Reading the interface between a nanobody and a RusA endodeoxyribonuclease

The surface covered by this nanobody was a mostly helical patch on a bacterial RusA family crossover junction endodeoxyribonuclease. It displayed methionine and leucine side chains among charged and polar ones, with a loop proline nearby.

Target sequence: MKITLPWVDPSLNPNRTKGMHWASTSSKRAKRKADARMLTLQAMRQQGYTTPPGALALDVTFVQPDKRRRDRDNLLASLKHDLDGISQALGVDDQHFEPVTIRREYGGKPGAVIVVIS

Starting nanobody: EVQLVESGGGLVQAGGSLRLSCAASGFTVSDNYMGWYRQAPGKQRVVVASIYFFGFIFYANSVKGRFTISRDNAKNTVYLQMNSLKPEDTAVYYCARERVVGGSWEYSWGQGTQVTVSS

Predicted complex (target, then binder):
Amino acid sequence: MKITLPWVDPSLNPNRTKGMHWASTSSKRAKRKADARMLTLQAMRQQGYTTPPGALALDVTFVQPDKRRRDRDNLLASLKHDLDGISQALGVDDQHFEPVTIRREYGGKPGAVIVVIS
Amino acid sequence: EVQLVESGGGLVQAGGSLRLSCAASGFTVSDNYMGWYRQAPGKQRVVVASIYFFGFIFYANSVKGRFTISRDNAKNTVYLQMNSLKPEDTAVYYCARERVVGGSWEYSWGQGTQVTVSS
């Protein structure tokens, strides 16, 4: 199953916190998770996907909007809330994702994150 | 009372463009999940595009790259820009408010607008 997410919002990265600044984004995190859940539910319905038993392989492609240097671990951390929403739609927790493969490419603005679940 | 009114349908040549509009009343589009669906004669109603709170968008594979869903919160209106139209896009297009309640999909529908693409 393939899902296309909007490009990452750096302000939602839990590793980029400045105290009060980070705490004030809690409503944005909840809404981002809810959107990712709904997108995944729609994709499951339209593709006839039902969550198989056992571990789910997760392939993440970051289609970068520009050529700025980005840490791979920080990119994946910025998806935390999206992945939480995806897990909720699938009826699993994030420990069920194995293996997790991360790829990067350049695709120009506005960027995207492509998630394939198998 | 929830109401959705579609407009902008019509007859267009293949390769042409149309913009559909969905004026909503009785609720705020920015607080709801909104979508465009279509139903060809003798077929089931299927999703074309959905728009969510933070600009998460679902597109059916058959329209990706050709259609663009958007909304204008000040006008409480959802749009579907349809470019590079094909005869296969011929259908009645419906605006919807989408919900998932208890694992079930629930919809509020408009009356629909006919789109006909001639070759």

Residues are numbered sequentially along each chain, not by an antibody scheme. Every structure and outcome here was computed, and none was measured.

In the starting model, the nanobody's CDR2 loop laid Y52, F53, F54, F56 and F58 along the target, around its D35 and L39. From CDR3, W105 rested against target M38, L41, Q42 and R45. Each mutant was made from the best design so far and compared with it.

1. F53H replaced a CDR2 phenylalanine that lay against target D35 and hydrogen-bonded to it through the backbone. Predicted binding was much weaker, and the mutant could not be placed reliably on the target. Histidine can make the same backbone bond, so its smaller, more polar ring was the likely problem.

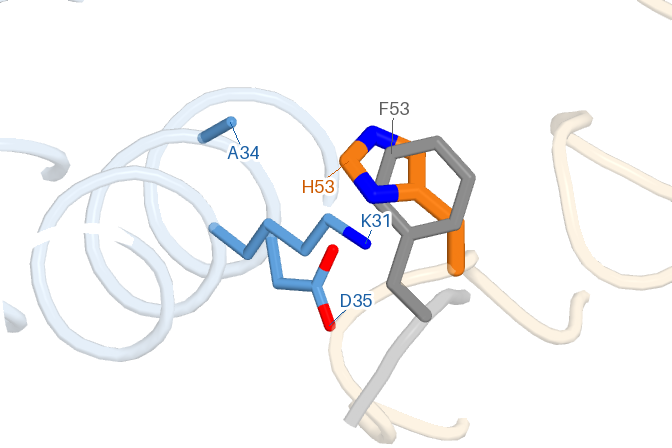
F53H is overlaid on the earlier pose near target K31, A34 and D35, with the old side chain gray, the new one orange and target residues blue. Only one of the repeated predictions is pictured each time, with dashes for its possible hydrogen bonds; a bond that most other predictions lack is treated as absent in the text.

2. F53H/F58H combined that substitution with a change to the CDR2 ring covering target L39, Q42, A43 and Q46. The calculation strongly disfavored the pair and gave no dependable binding geometry. Because F53H had done this alone, the effect of F58H remained unknown.

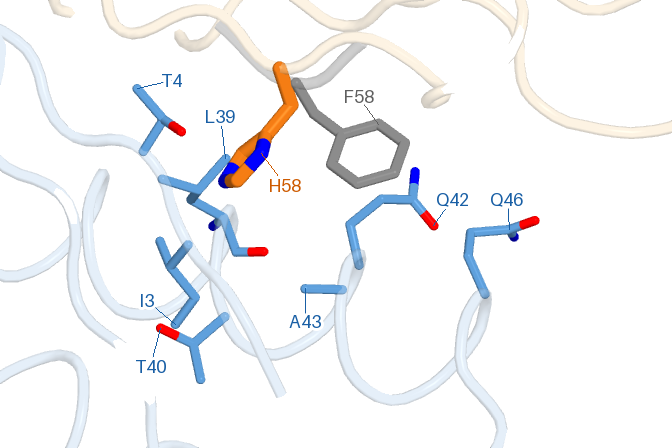
F58H is overlaid on the earlier pose beside target L39, Q42, A43 and Q46.

3. F54E/F56Q put polar side chains in place of two CDR2 rings. F54 had touched target K28, K31 and R32, while F56 had nestled among target residues including L5, P6, A36 and L39. Computed binding went down, and the arrangement of the complex became uncertain. Lost nonpolar packing at either position could have been responsible.

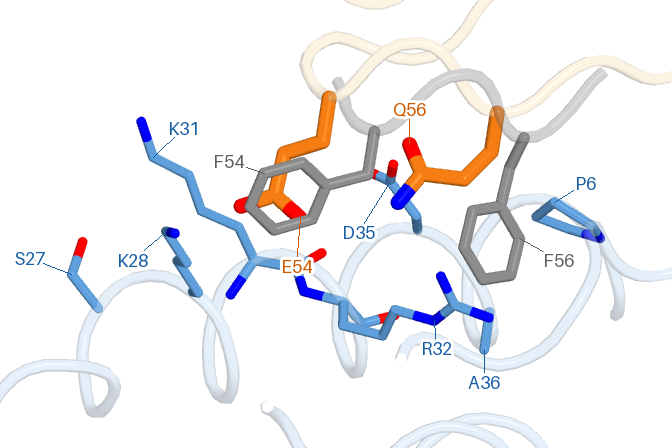
F54E/F56Q is overlaid on the earlier pose near target P6, K28, K31, R32 and D35.

4. F53S/F56L shortened the side chain beside target D35 and removed the ring near target P6 and L39. The modelled interface deteriorated sharply, leaving no trustworthy placement. Both substitutions reduced the surface available for packing, but their contributions could not be separated.

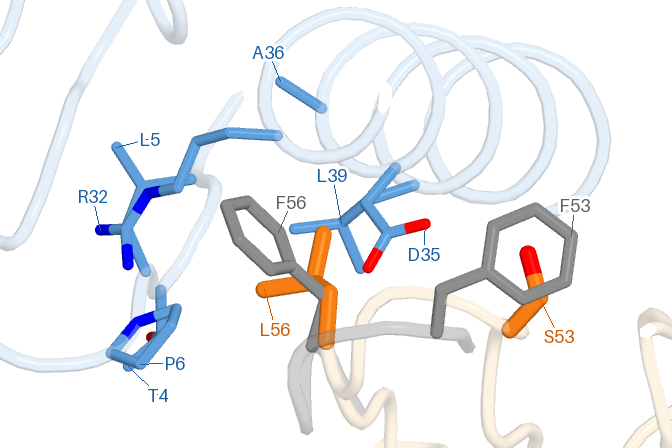
F53S/F56L is overlaid on the earlier pose among target L5, P6, D35 and L39.

5. F56L alone changed the residue lodged between the target's loop at L5 and P6 and its helix around D35. This was a far poorer predicted binder, with no reliable pose. Leucine is also hydrophobic, which suggested that the size or flat shape of phenylalanine mattered.

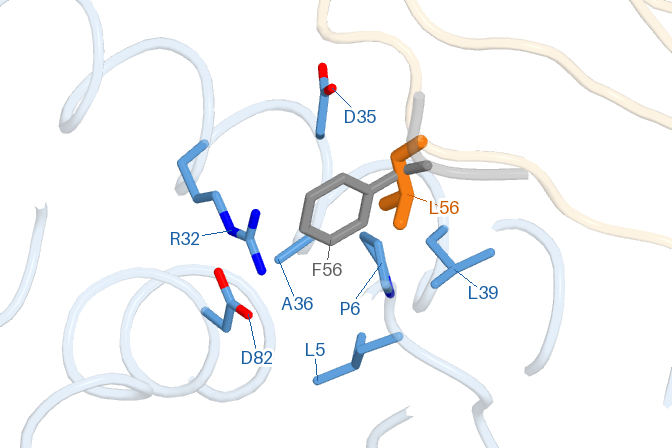
F56L is overlaid on the earlier pose with target L5, P6, R32, A36 and L39.

6. Y52V/F53Y shrank the tyrosine spanning target D35, M38 and L39 and added a hydroxyl to the neighboring ring on target D35. Computed binding fell steeply, and no convincing complex emerged. Valine may have been too short to reach the helix, although the added hydroxyl could also have contributed.

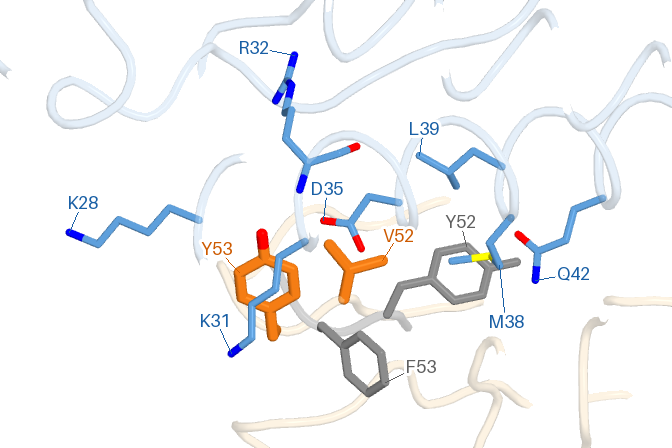
Y52V/F53Y is shown with target K31, D35, M38, L39 and Q42.

7. F58L/V100M exchanged the CDR2 ring near target L39 and Q46 for leucine and lengthened the CDR3 residue touching target M38. Predicted binding was much weaker. With the pose uncertain, contacts could not show which substitution was responsible.

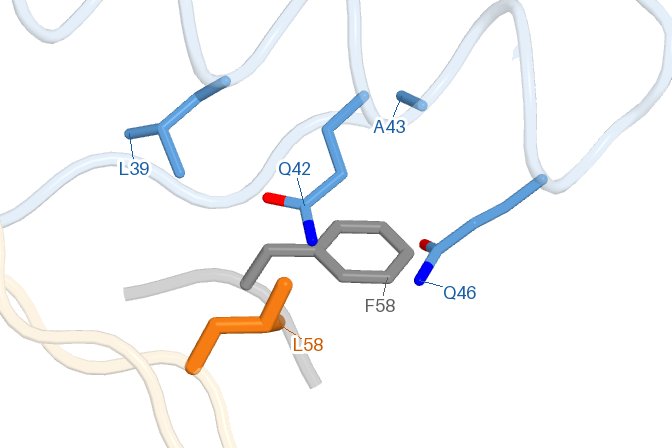
F58L is shown beside target L39, Q42, A43 and Q46.

8. F54S put a small polar residue where a ring had leaned on target K28, K31 and R32, with a backbone hydrogen bond to target D35. The calculation strongly favored this mutant, and it became the best design so far. S54 kept the backbone bond and the contact with target K31, and added a side-chain hydrogen bond to target D35. The nanobody also shifted: its Y33 bonded to the backbone of target A34, and its Y52 to target Q42, while its framework residues Y37 and V47 lost contacts with that glutamine. A small hydroxyl donor probably suited the aspartate and let the loop settle differently.

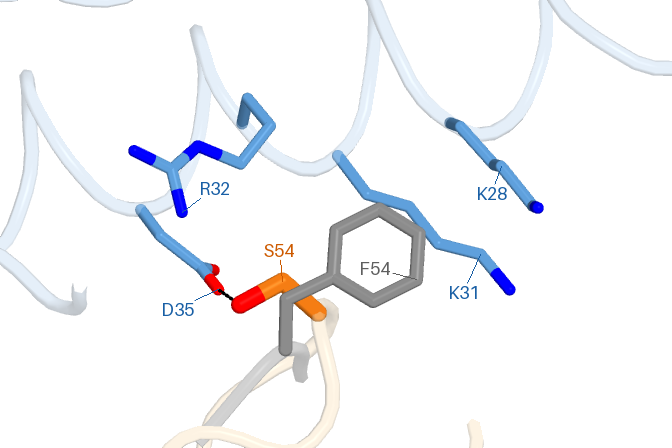
F54S is shown with target K28, K31, R32 and D35.

9. Y52I, made with F54S in place, replaced the tyrosine that now touched target D35 and L39 and hydrogen-bonded to target Q42. Computed binding dropped greatly, and no credible pose remained. Isoleucine offered neither a ring nor a hydroxyl, and either loss may have mattered.

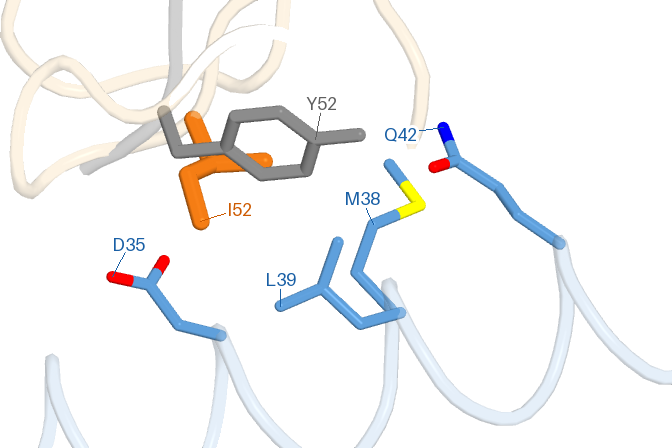
Y52I is shown with target D35, M38, L39 and Q42.

10. Y33F/V100W altered CDR1 and CDR3. Y33 had hydrogen-bonded to target A34 and D35 and touched target M38, while V100 had contacted target M38 and L41. The modelled interface improved, and both substitutions were carried forward. F33 lay against target M38 and Q42, and W100 against target L41. Nanobody Y52 and F53 also gained contact with target M38. Better nonpolar packing may have outweighed the lost hydrogen bonds, but neither substitution could be credited alone.

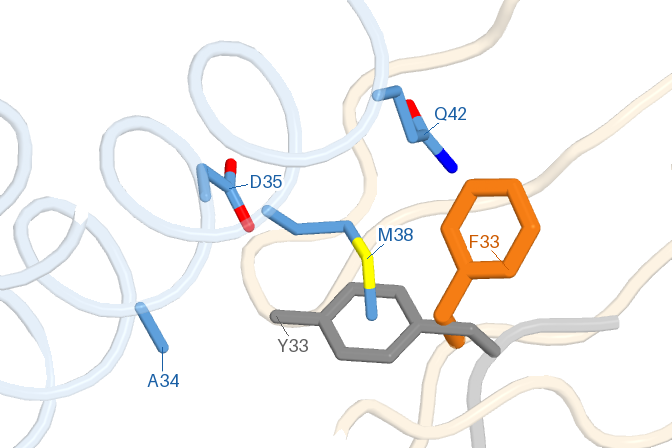
Y33F is shown with target A34, D35, M38 and Q42.

11. Y52D/F56L introduced an acid where tyrosine had met target M38, L39 and Q42, and replaced a ring that by now touched only target P6. The result was a much poorer predicted binder, without a dependable placement. A charge beside methionine and leucine was plausibly costly, though F56L had already been harmful in the starting design.

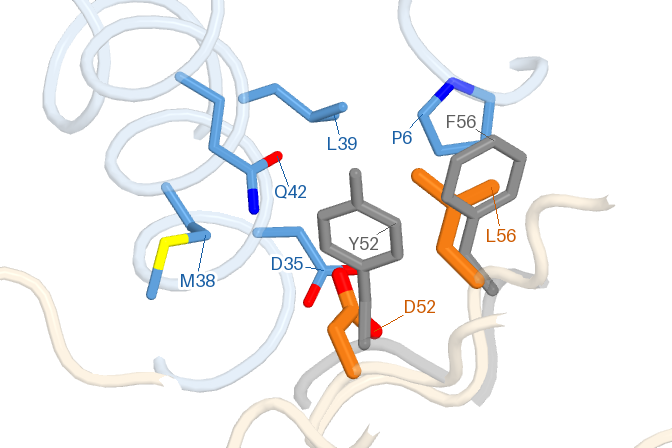
Y52D/F56L is overlaid on the earlier pose near target P6, M38, L39 and Q42.

12. E98V/Y107Q changed two CDR3 partners of target R45: E98 had formed a salt bridge with it, and Y107 a hydrogen bond. The pair was heavily disfavored by the calculation, and its pose was uncertain. Valine cannot pair with a charge and glutamine has less reach than tyrosine, so a weaker hold on the arginine was a likely cause.

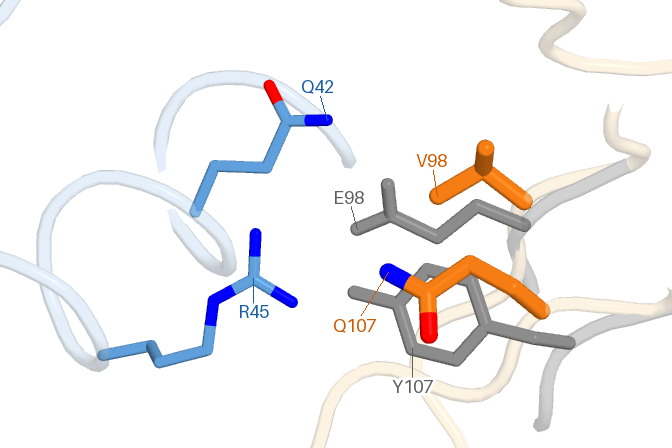
E98V/Y107Q is overlaid on the earlier pose beside target Q42 and R45.

13. S54Y returned a ring to the position where serine touched target K31 and hydrogen-bonded to target D35. Predicted binding was far weaker. Y54 leaned on target K28, K31 and R32, as phenylalanine had, and kept only the backbone bond to target D35. This supported the inference that the hydroxyl needed to sit on a short side chain.

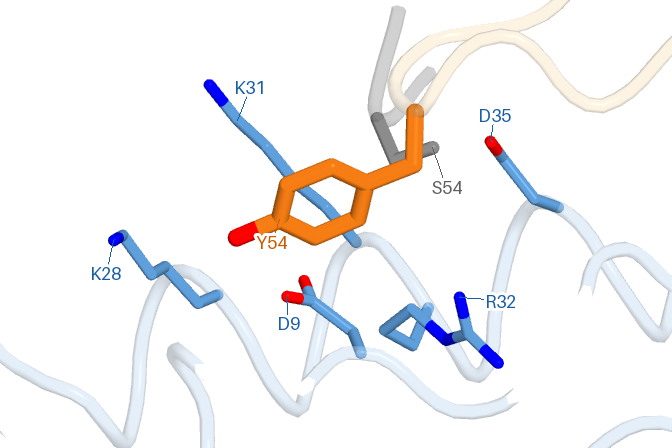
S54Y is shown with target K28, K31, R32 and D35.

14. Y52A left only a methyl group where tyrosine had covered target M38 and L39 and bonded to target Q42. The modelled interface deteriorated greatly. A52 merely grazed target D35, and new contacts elsewhere, such as nanobody F33 with target L39, apparently could not replace the ring and its hydroxyl.

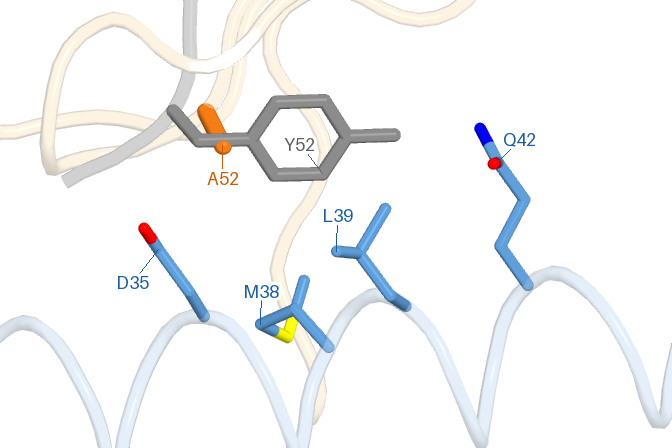
Y52A is shown with target D35, M38, L39 and Q42.

15. F33R/Y52R replaced two rings that both contacted target M38 and Q42. Computed binding went down sharply, with no reliable geometry to inspect. Two positive charges probably suited neither the methionine nor a helix already bearing lysines and arginines.

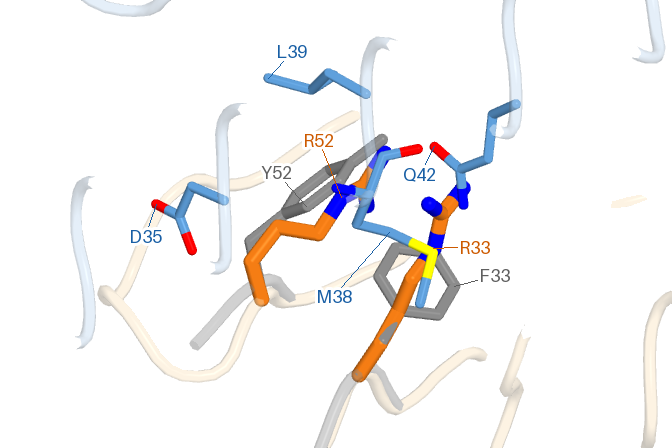
F33R/Y52R is overlaid on the earlier pose with target D35, M38, L39 and Q42.

16. F53S removed the CDR2 ring that now spread over target K31, A34, D35 and M38. The calculation strongly disfavored it. S53 retained the backbone hydrogen bond to target D35 but none of the packing, so the ring itself appeared important. Serine had helped at the very next position, a reminder that neighbors can have different needs.

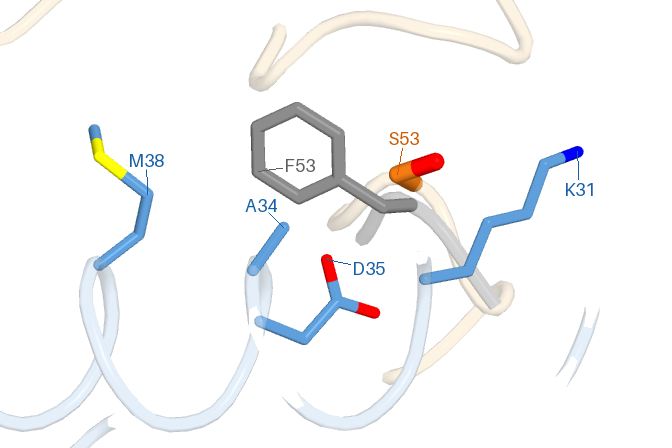
F53S is shown with target K31, A34, D35 and M38.

17. F56L revisited the CDR2 ring in its newer setting, where it touched only target P6. Predicted binding was much weaker. L56 reached both P6 and L39 of the target, while nanobody S54 lost contact with target K31. These modest changes did not explain the size of the loss.

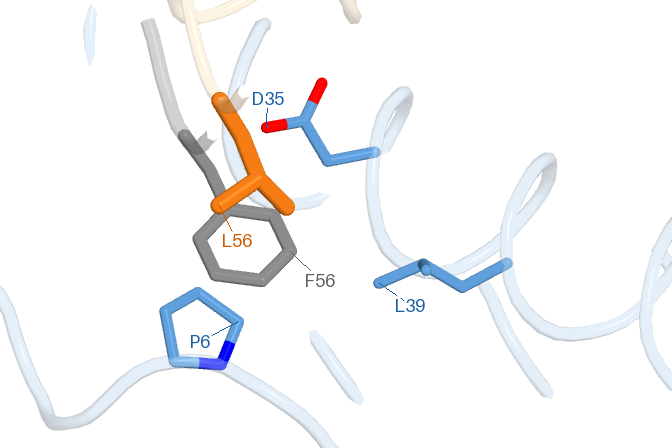
F56L is shown with target P6, D35 and L39.

The best design overall was mutant 10, which carried Y33F/F54S/V100W and was a far better predicted binder than the start, with a confidently modelled interface.

Final nanobody: EVQLVESGGGLVQAGGSLRLSCAASGFTVSDNFMGWYRQAPGKQRVVVASIYFSGFIFYANSVKGRFTISRDNAKNTVYLQMNSLKPEDTAVYYCARERWVGGSWEYSWGQGTQVTVSS

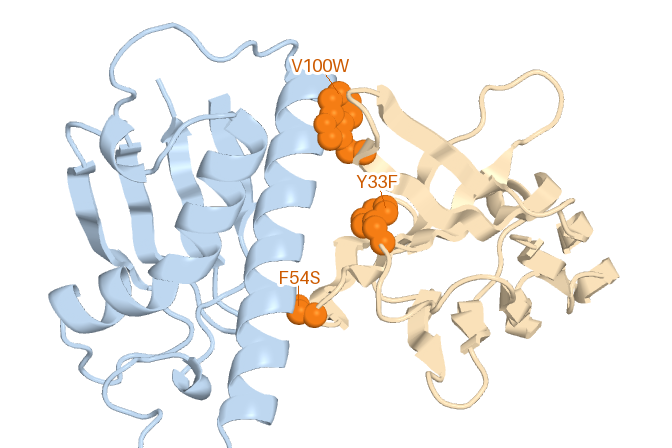
The whole final complex is shown with the target pale blue, the nanobody pale orange and the side chains from Y33F/F54S/V100W as orange spheres.

The predictions favored a binder that covered the target's M38, L39 and L41 with aromatic side chains. Nanobody Y52, which also hydrogen-bonded to target Q42, and F53 had the clearest support from single substitutions. F33 and W100 were favored as a pair, while W105 made broad contact but was never varied. Near target P6, phenylalanine was preferred to leucine at nanobody position 56.

Around this core, the predictions favored well-placed polar partners: a small hydrogen-bond donor at nanobody position 54 for target D35, and nanobody E98 and Y107, tested only together, for target R45. They argued against a bulky ring at binder position 54, smaller or nonaromatic residues at 52, 53 and 56, and, on the evidence of paired substitutions only, charges over the target's hydrophobic center.